# Mutating a nanobody against the IS66 accessory protein TnpB

The target is the IS66 family insertion sequence element accessory protein TnpB, from Lactobacillaceae.

Target sequence: MFPNINNMKIYLICGKTDLRKGIDGLAALVTEAFSLDAYDNAIFLFCGTRSNRFKALYWNKTGFVLQAH

Starting nanobody, numbered sequentially along the chain: QVQLQESGGGLVQAGGSLRLSCAASGRTDSIKYMGWFRKAPGKEREFVAAIIWSVGNTYYADSVKGRFAFSRDNAKNTVYLQMNSLKPEDTAVYYCVAVTKNGMTNIKRPKDGYWGQGTQVTVSS

Co-folded model of the target and the binder:
């Protein structure tokens, strides 16, 4: 159940991301790398190197939302 | 390292359908993402659709959502773009792209991808 991607940037992050991180850990990665202006209209898809799983993180105007798949 | 070959373009009347193919060869085990983009005369290249390789999730531009379907052949390193209900504004050269690099990629504006040569789609009114 993803937000409407029409006006959003979509970043795919592959490689060294630890998918066991919860919402606070993944949000920290985003806020350390991006200003609010950069992440306010973006969704971040974190995928592991070998799994059929990913996590989607986005800012919904009041906080980060994490969805696992 | 990765080579891409598009096919399936052509001339079709508005309301018609075409199926594009993109065959990948070379170091295809490193592919993280594949996408379709299009370039119309006088316009910048625009995002059409993407597939996340490891999980199979797809994303579409609003202008094609519900009309185009991106799929992957289970057995092959080939992806397809099924284009239905075509409109004259869909006329463009269509390109596939593959990204193999670890790290972060904006899937709507990839910087370090391998691109095919493109296939022309022309939709007549």

All structures and binding effects described here are computed, and none is measured.

## Ile52 to Tyr

Mutating Ile52 to Tyr in the binder's CDR2 gives a candidate that comes out behind the starting design in the prediction. The isoleucine rests against the target's Leu12 and Leu45, whereas the tyrosine version cannot be placed reliably on the target. A long, rigid ring may be too bulky for this hydrophobic spot. The starting design remains the current lead.

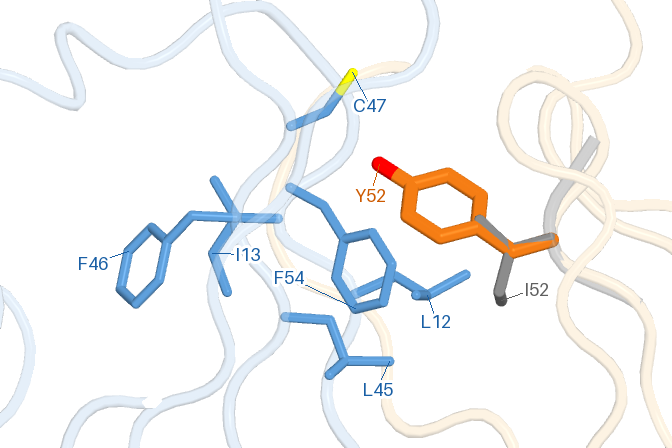
Ile52 to Tyr near the target's Leu12, Leu45 and Phe54, with the old side chain gray, the new one orange and target residues blue. Here and below, any dashes link polar atoms that lie close in one sampled model; the discussion ignores those that don't recur across predictions.

## Asn106 to Ile

Asn106 to Ile, in CDR3, is a predicted loss and is dropped. The asparagine lies against the target's Tyr11, but with isoleucine no trustworthy complex emerges. Although a hydrophobic group can suit an aromatic neighbor, this branched one may fit poorly here.

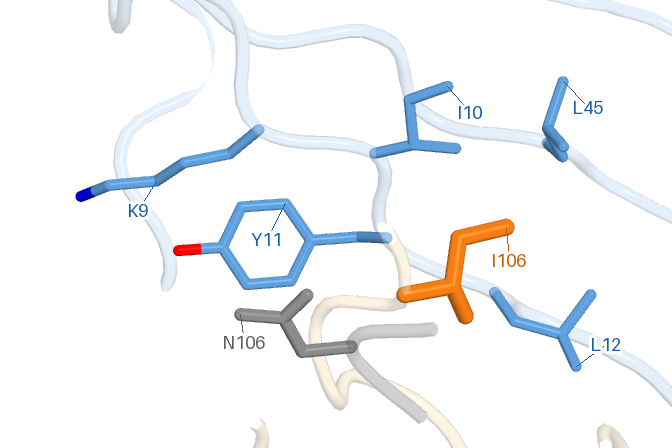
Asn106 to Ile beside the target's Ile10, Tyr11 and Leu12.

## Asn102 to Phe

Changing Asn102 to Phe in CDR3 leaves the prediction essentially level. Asparagine touches the target's Gly15. Phenylalanine also reaches Cys14, and the binder's Met104 picks up the target's Leu36. These additions bring no evident benefit, so the current lead stands.

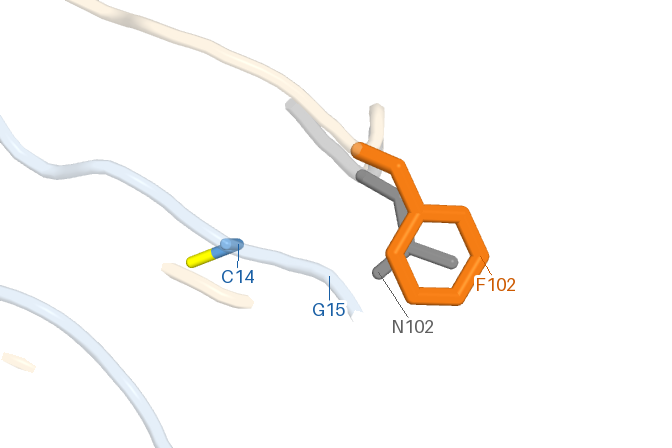
Asn102 to Phe with the target's Cys14 and Gly15.

## Tyr33 to Arg

With Tyr33 to Arg in CDR1, the candidate falls far behind in the prediction and is discarded. The tyrosine only grazes the target's Leu12, yet the arginine variant has no dependable binding arrangement. So light a contact does not explain the loss. The ring may support the binder's own loops, or a charge may be unwelcome near the leucine.

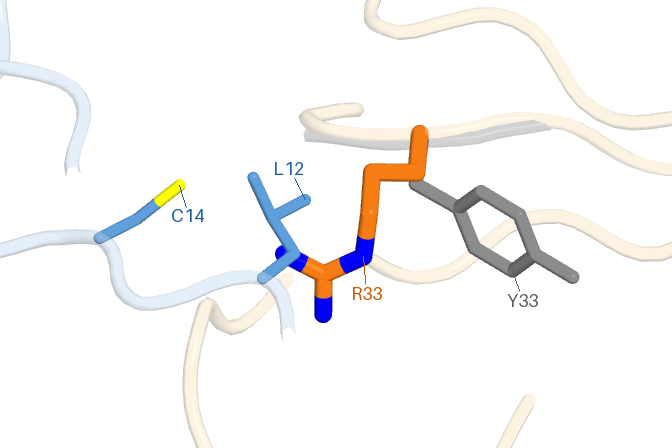
Asn102's neighbors aside, Tyr33 to Arg is shown laid onto the earlier design's pose, near the target's Leu12 and Cys14.

## Asn102 to Asp

Asn102 to Asp makes no appreciable predicted difference and is not kept. Like phenylalanine, aspartate retains the target's Gly15 and adds Cys14. When an amide, an aromatic ring and an acid all fare alike, the position probably contributes little through its side chain.

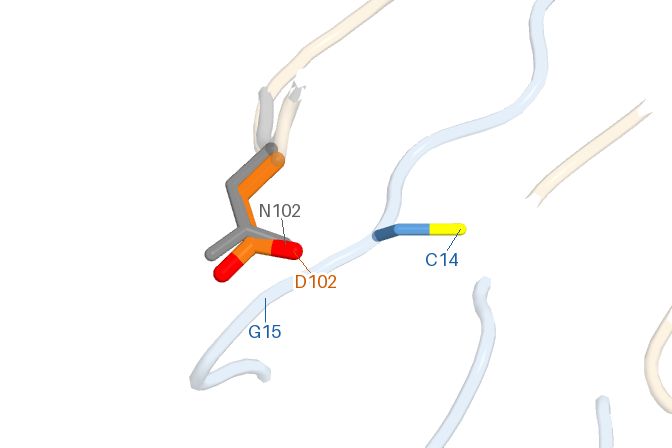
Asn102 to Asp with the target's Cys14 and Gly15.

## Ile107 to Lys

A large predicted loss follows from Ile107 to Lys in CDR3. Isoleucine meets the target's Ile10 through both side-chain contact and a hydrogen bond between backbones. With lysine, the model finds no convincing placement. Putting a charge against this hydrophobic strand residue is probably costly, and the isoleucine stays.

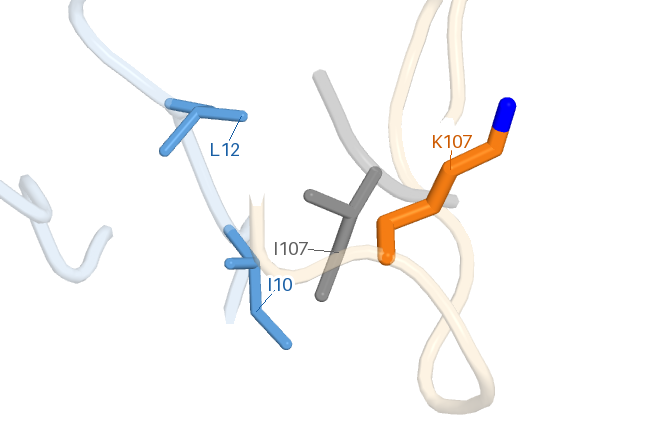
Ile107 to Lys near the target's Ile10 and Leu12.

## Tyr59 to Phe

The candidate carrying Tyr59 to Phe, in CDR2, runs about even with the current lead in the prediction. Either ring sits against the target's Ile5, Ile10 and Leu45, which suggests that the hydroxyl adds little. The mutation is not carried forward.

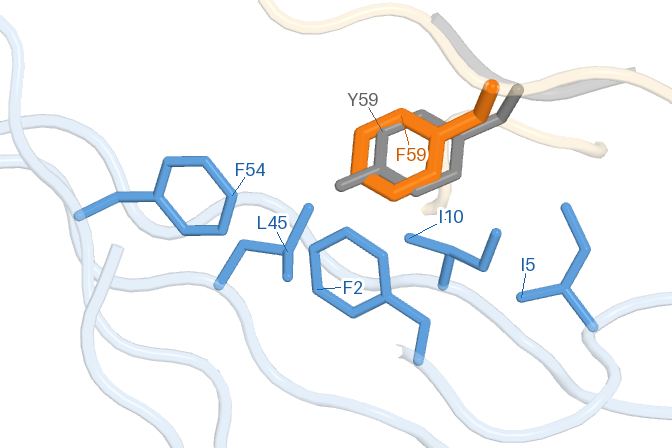
Tyr59 to Phe among the target's Phe2, Ile5, Ile10, Leu45 and Phe54.

## Thr105 to Asp

Thr105 to Asp, in CDR3, comes out far behind in the prediction and is rejected. The threonine's backbone is hydrogen-bonded to that of the target's Leu12, while the aspartate variant yields no reliable complex. Aspartate is poorly suited to extended strands and would bring a charge beside the leucine. Either could undermine the pairing.

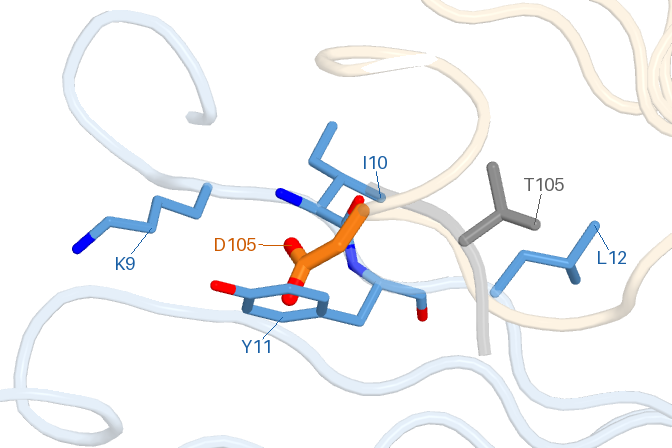
Thr105 to Asp, laid onto the earlier design's pose, beside the target's strand from Lys9 to Leu12.

## Ile52 to Leu

The prediction hardly moves for Ile52 to Leu, so the current lead is unchanged. Leucine keeps the contact with the target's Leu12 and gives up Leu45. Taken with the tyrosine result, this suggests that a medium-sized aliphatic group suits this CDR2 position and that reaching Leu45 is optional.

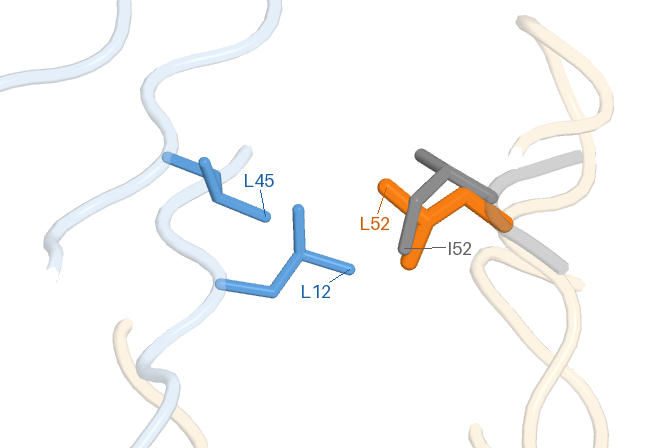
Ile52 to Leu with the target's Leu12 and Leu45.

## Val55 to Thr

Val55 to Thr, in CDR2, is a predicted tie and is set aside. Valine touches the target's Asn52, Arg53 and Phe54. The similarly shaped but more polar threonine retains only Phe54, and the binder's Ile52 loses the target's Leu45. Those lost contacts apparently carry little weight.

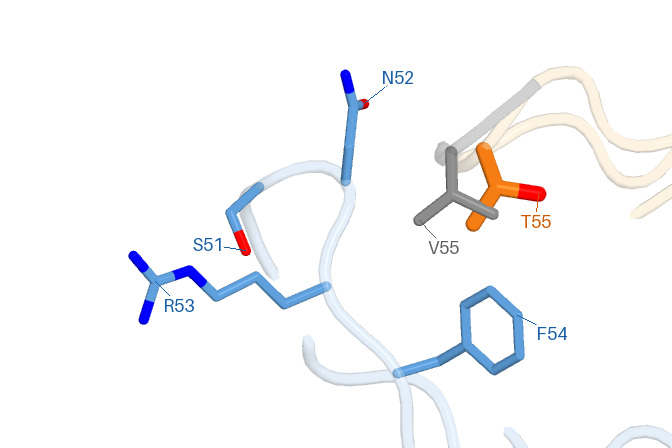
Val55 to Thr beside the target's Ser51, Asn52, Arg53 and Phe54.

## Gly103 to Tyr

Mutating Gly103 to Tyr in CDR3 produces a steep predicted loss. The glycine forms a main-chain hydrogen bond with the backbone of the target's Cys14, and with tyrosine the binder's placement becomes uncertain. Glycine needs little room and allows backbone angles that other residues resist, and either property may matter here. It is retained.

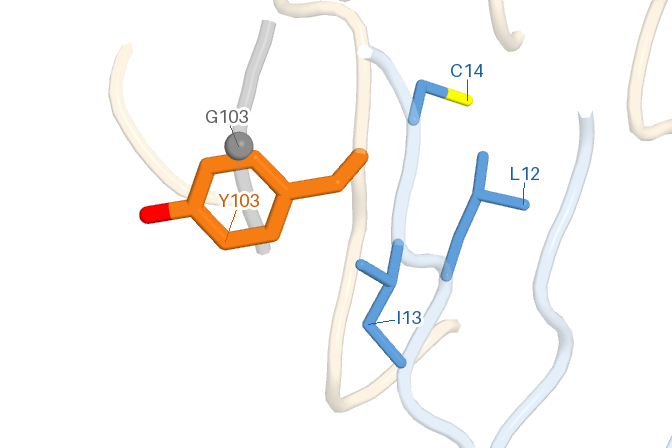
Gly103 to Tyr, laid onto the earlier design's pose, near the target's Leu12, Ile13 and Cys14.

## Ser54 to Asn

Ser54 to Asn, in CDR2, brings neither a predicted gain nor a loss and is not adopted. Serine only brushes the target's Cys47 and Asn52, whereas asparagine hydrogen-bonds to the backbone of the target's Gly48. Such a bond may do little more than replace one with water.

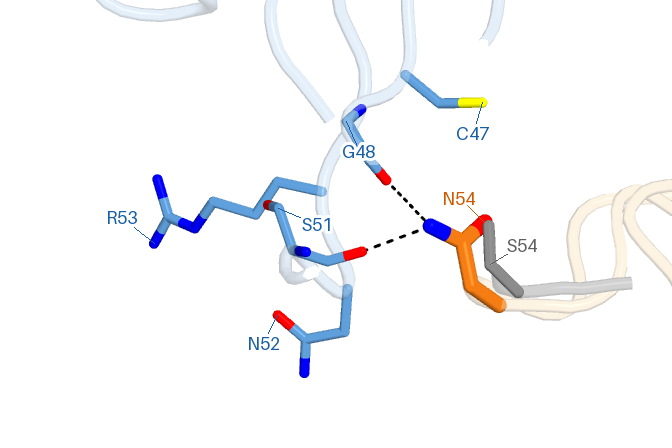
Ser54 to Asn near the target's Cys47, Gly48 and Asn52.

## Met104 to Tyr

With Met104 to Tyr in CDR3, the candidate comes out far ahead in the prediction and becomes the current lead. Methionine contacts the target's Tyr11, Ile13 and Phe34. Tyrosine keeps these and extends to Leu36, while the binder's Thr105 now leans against the target's Leu12.

A broad, rigid ring plausibly fills this aromatic and aliphatic patch better than a flexible chain. Reaching Leu36 is unlikely to be the whole reason, since methionine also did so in the Asn102 to Phe candidate, without benefit.

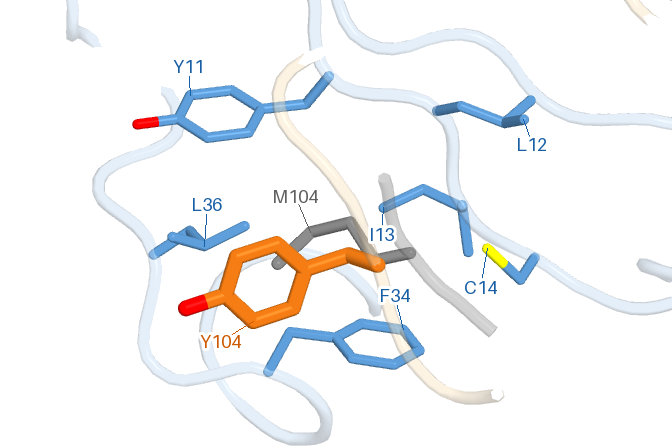
Met104 to Tyr among the target's Tyr11, Ile13, Phe34 and Leu36.

## Thr105 to Met

Added to the Tyr104 lead, Thr105 to Met is a predicted loss and is dropped. Methionine preserves the backbone bond and side-chain contact with the target's Leu12 and adds Cys14, while the binder's Ile52 loses the target's Leu45. The contacts alone do not explain the result. Trading threonine's branched shape for a flexible chain may make the CDR3 strand less stable.

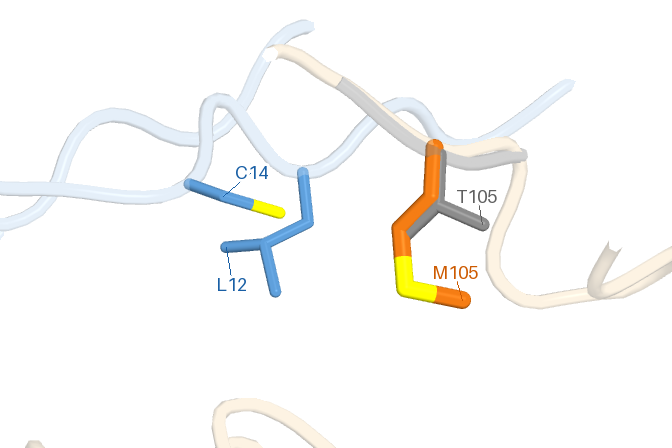
Thr105 to Met with the target's Leu12 and Cys14.

## Thr105 to Ile

Thr105 to Ile delivers a predicted gain and joins Tyr104 in the current lead. The contacts change just as with methionine: the target's Leu12 is held, Cys14 is added, and the binder's Ile52 parts from the target's Leu45.

The difference probably lies in shape. Like threonine, isoleucine branches at its beta carbon, which favors an extended backbone, and it offers Leu12 a fully nonpolar surface. Methionine lacks that branch, and aspartate lacks both features.

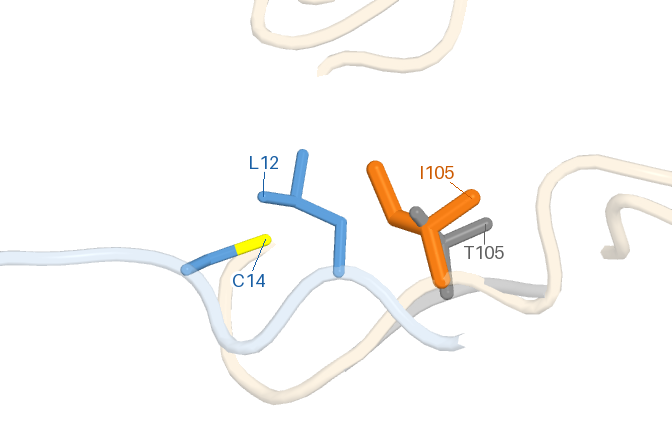
Thr105 to Ile with the target's Leu12 and Cys14.

## Tyr59 to Gly

Tyr59 to Gly, in CDR2, comes out ahead in the prediction and is kept. In the lead it replaces, the tyrosine lies against the target's Ile10 and Leu45, whereas glycine only skims the target's Met1 and Phe2.

The surroundings shift too. The binder's Ile52 gains the target's Phe2, its Asn57 hydrogen-bonds to the backbone of the target's Met1, and its Val55 trades the target's Phe54 for Cys47. The binder's Asp62 and Tyr104 lose contact with the target's Asn6 and Ile13, respectively. Removing the ring seems to make room for the target's N-terminus to settle against CDR2, something phenylalanine would not offer.

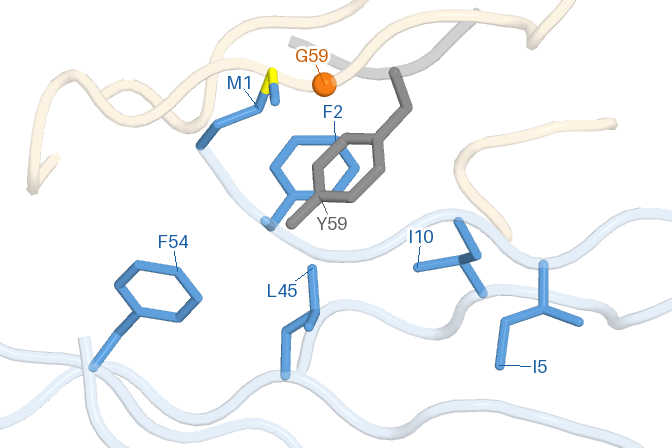
Tyr59 to Gly near the target's Met1, Phe2, Ile10 and Leu45.

## The final design

The best design overall combines Met104 to Tyr, Thr105 to Ile and Tyr59 to Gly. It is far ahead of the start in the prediction, with a confidently modelled interface.

Final sequence: QVQLQESGGGLVQAGGSLRLSCAASGRTDSIKYMGWFRKAPGKEREFVAAIIWSVGNTGYADSVKGRFAFSRDNAKNTVYLQMNSLKPEDTAVYYCVAVTKNGYINIKRPKDGYWGQGTQVTVSS

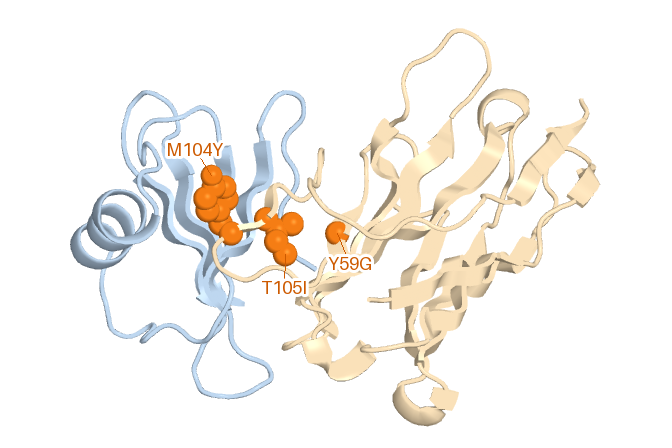
The whole final complex, with the target pale blue, the binder pale orange and the side chains that differ from the start as orange spheres.

## What this target wants from a binder

The predictions favor a CDR3 that runs alongside the target's strand, with the binder's Gly103, Ile105 and Ile107 bonding backbone to backbone with the target's Cys14, Leu12 and Ile10. They favor glycine at 103 and branched hydrophobic side chains at 105 and 107. Binder position 104 does best with an aromatic ring against the target's Tyr11, Phe34 and Leu36. The binder's Asn106 also meets the target's Tyr11, and its Lys108, never varied, hydrogen-bonds to the target's Asn4 and the backbone of Ile5 and Met8.

In CDR2, the predictions favor a medium-sized aliphatic residue at 52, against the target's Phe2 and Leu12, and open space at 59. In the final model, the binder's Asn57, Thr58 and Tyr60 hydrogen-bond to the target's N-terminal segment. Binder positions 54, 55 and 102 tolerate the substitutions tried but gain nothing from them.

The changes to avoid in the binder, according to the predictions, are aspartate at 105, lysine at 107, arginine at 33 and tyrosine at 103. Tyrosine at 52, methionine at 105 and isoleucine at 106 carry smaller but clear predicted penalties.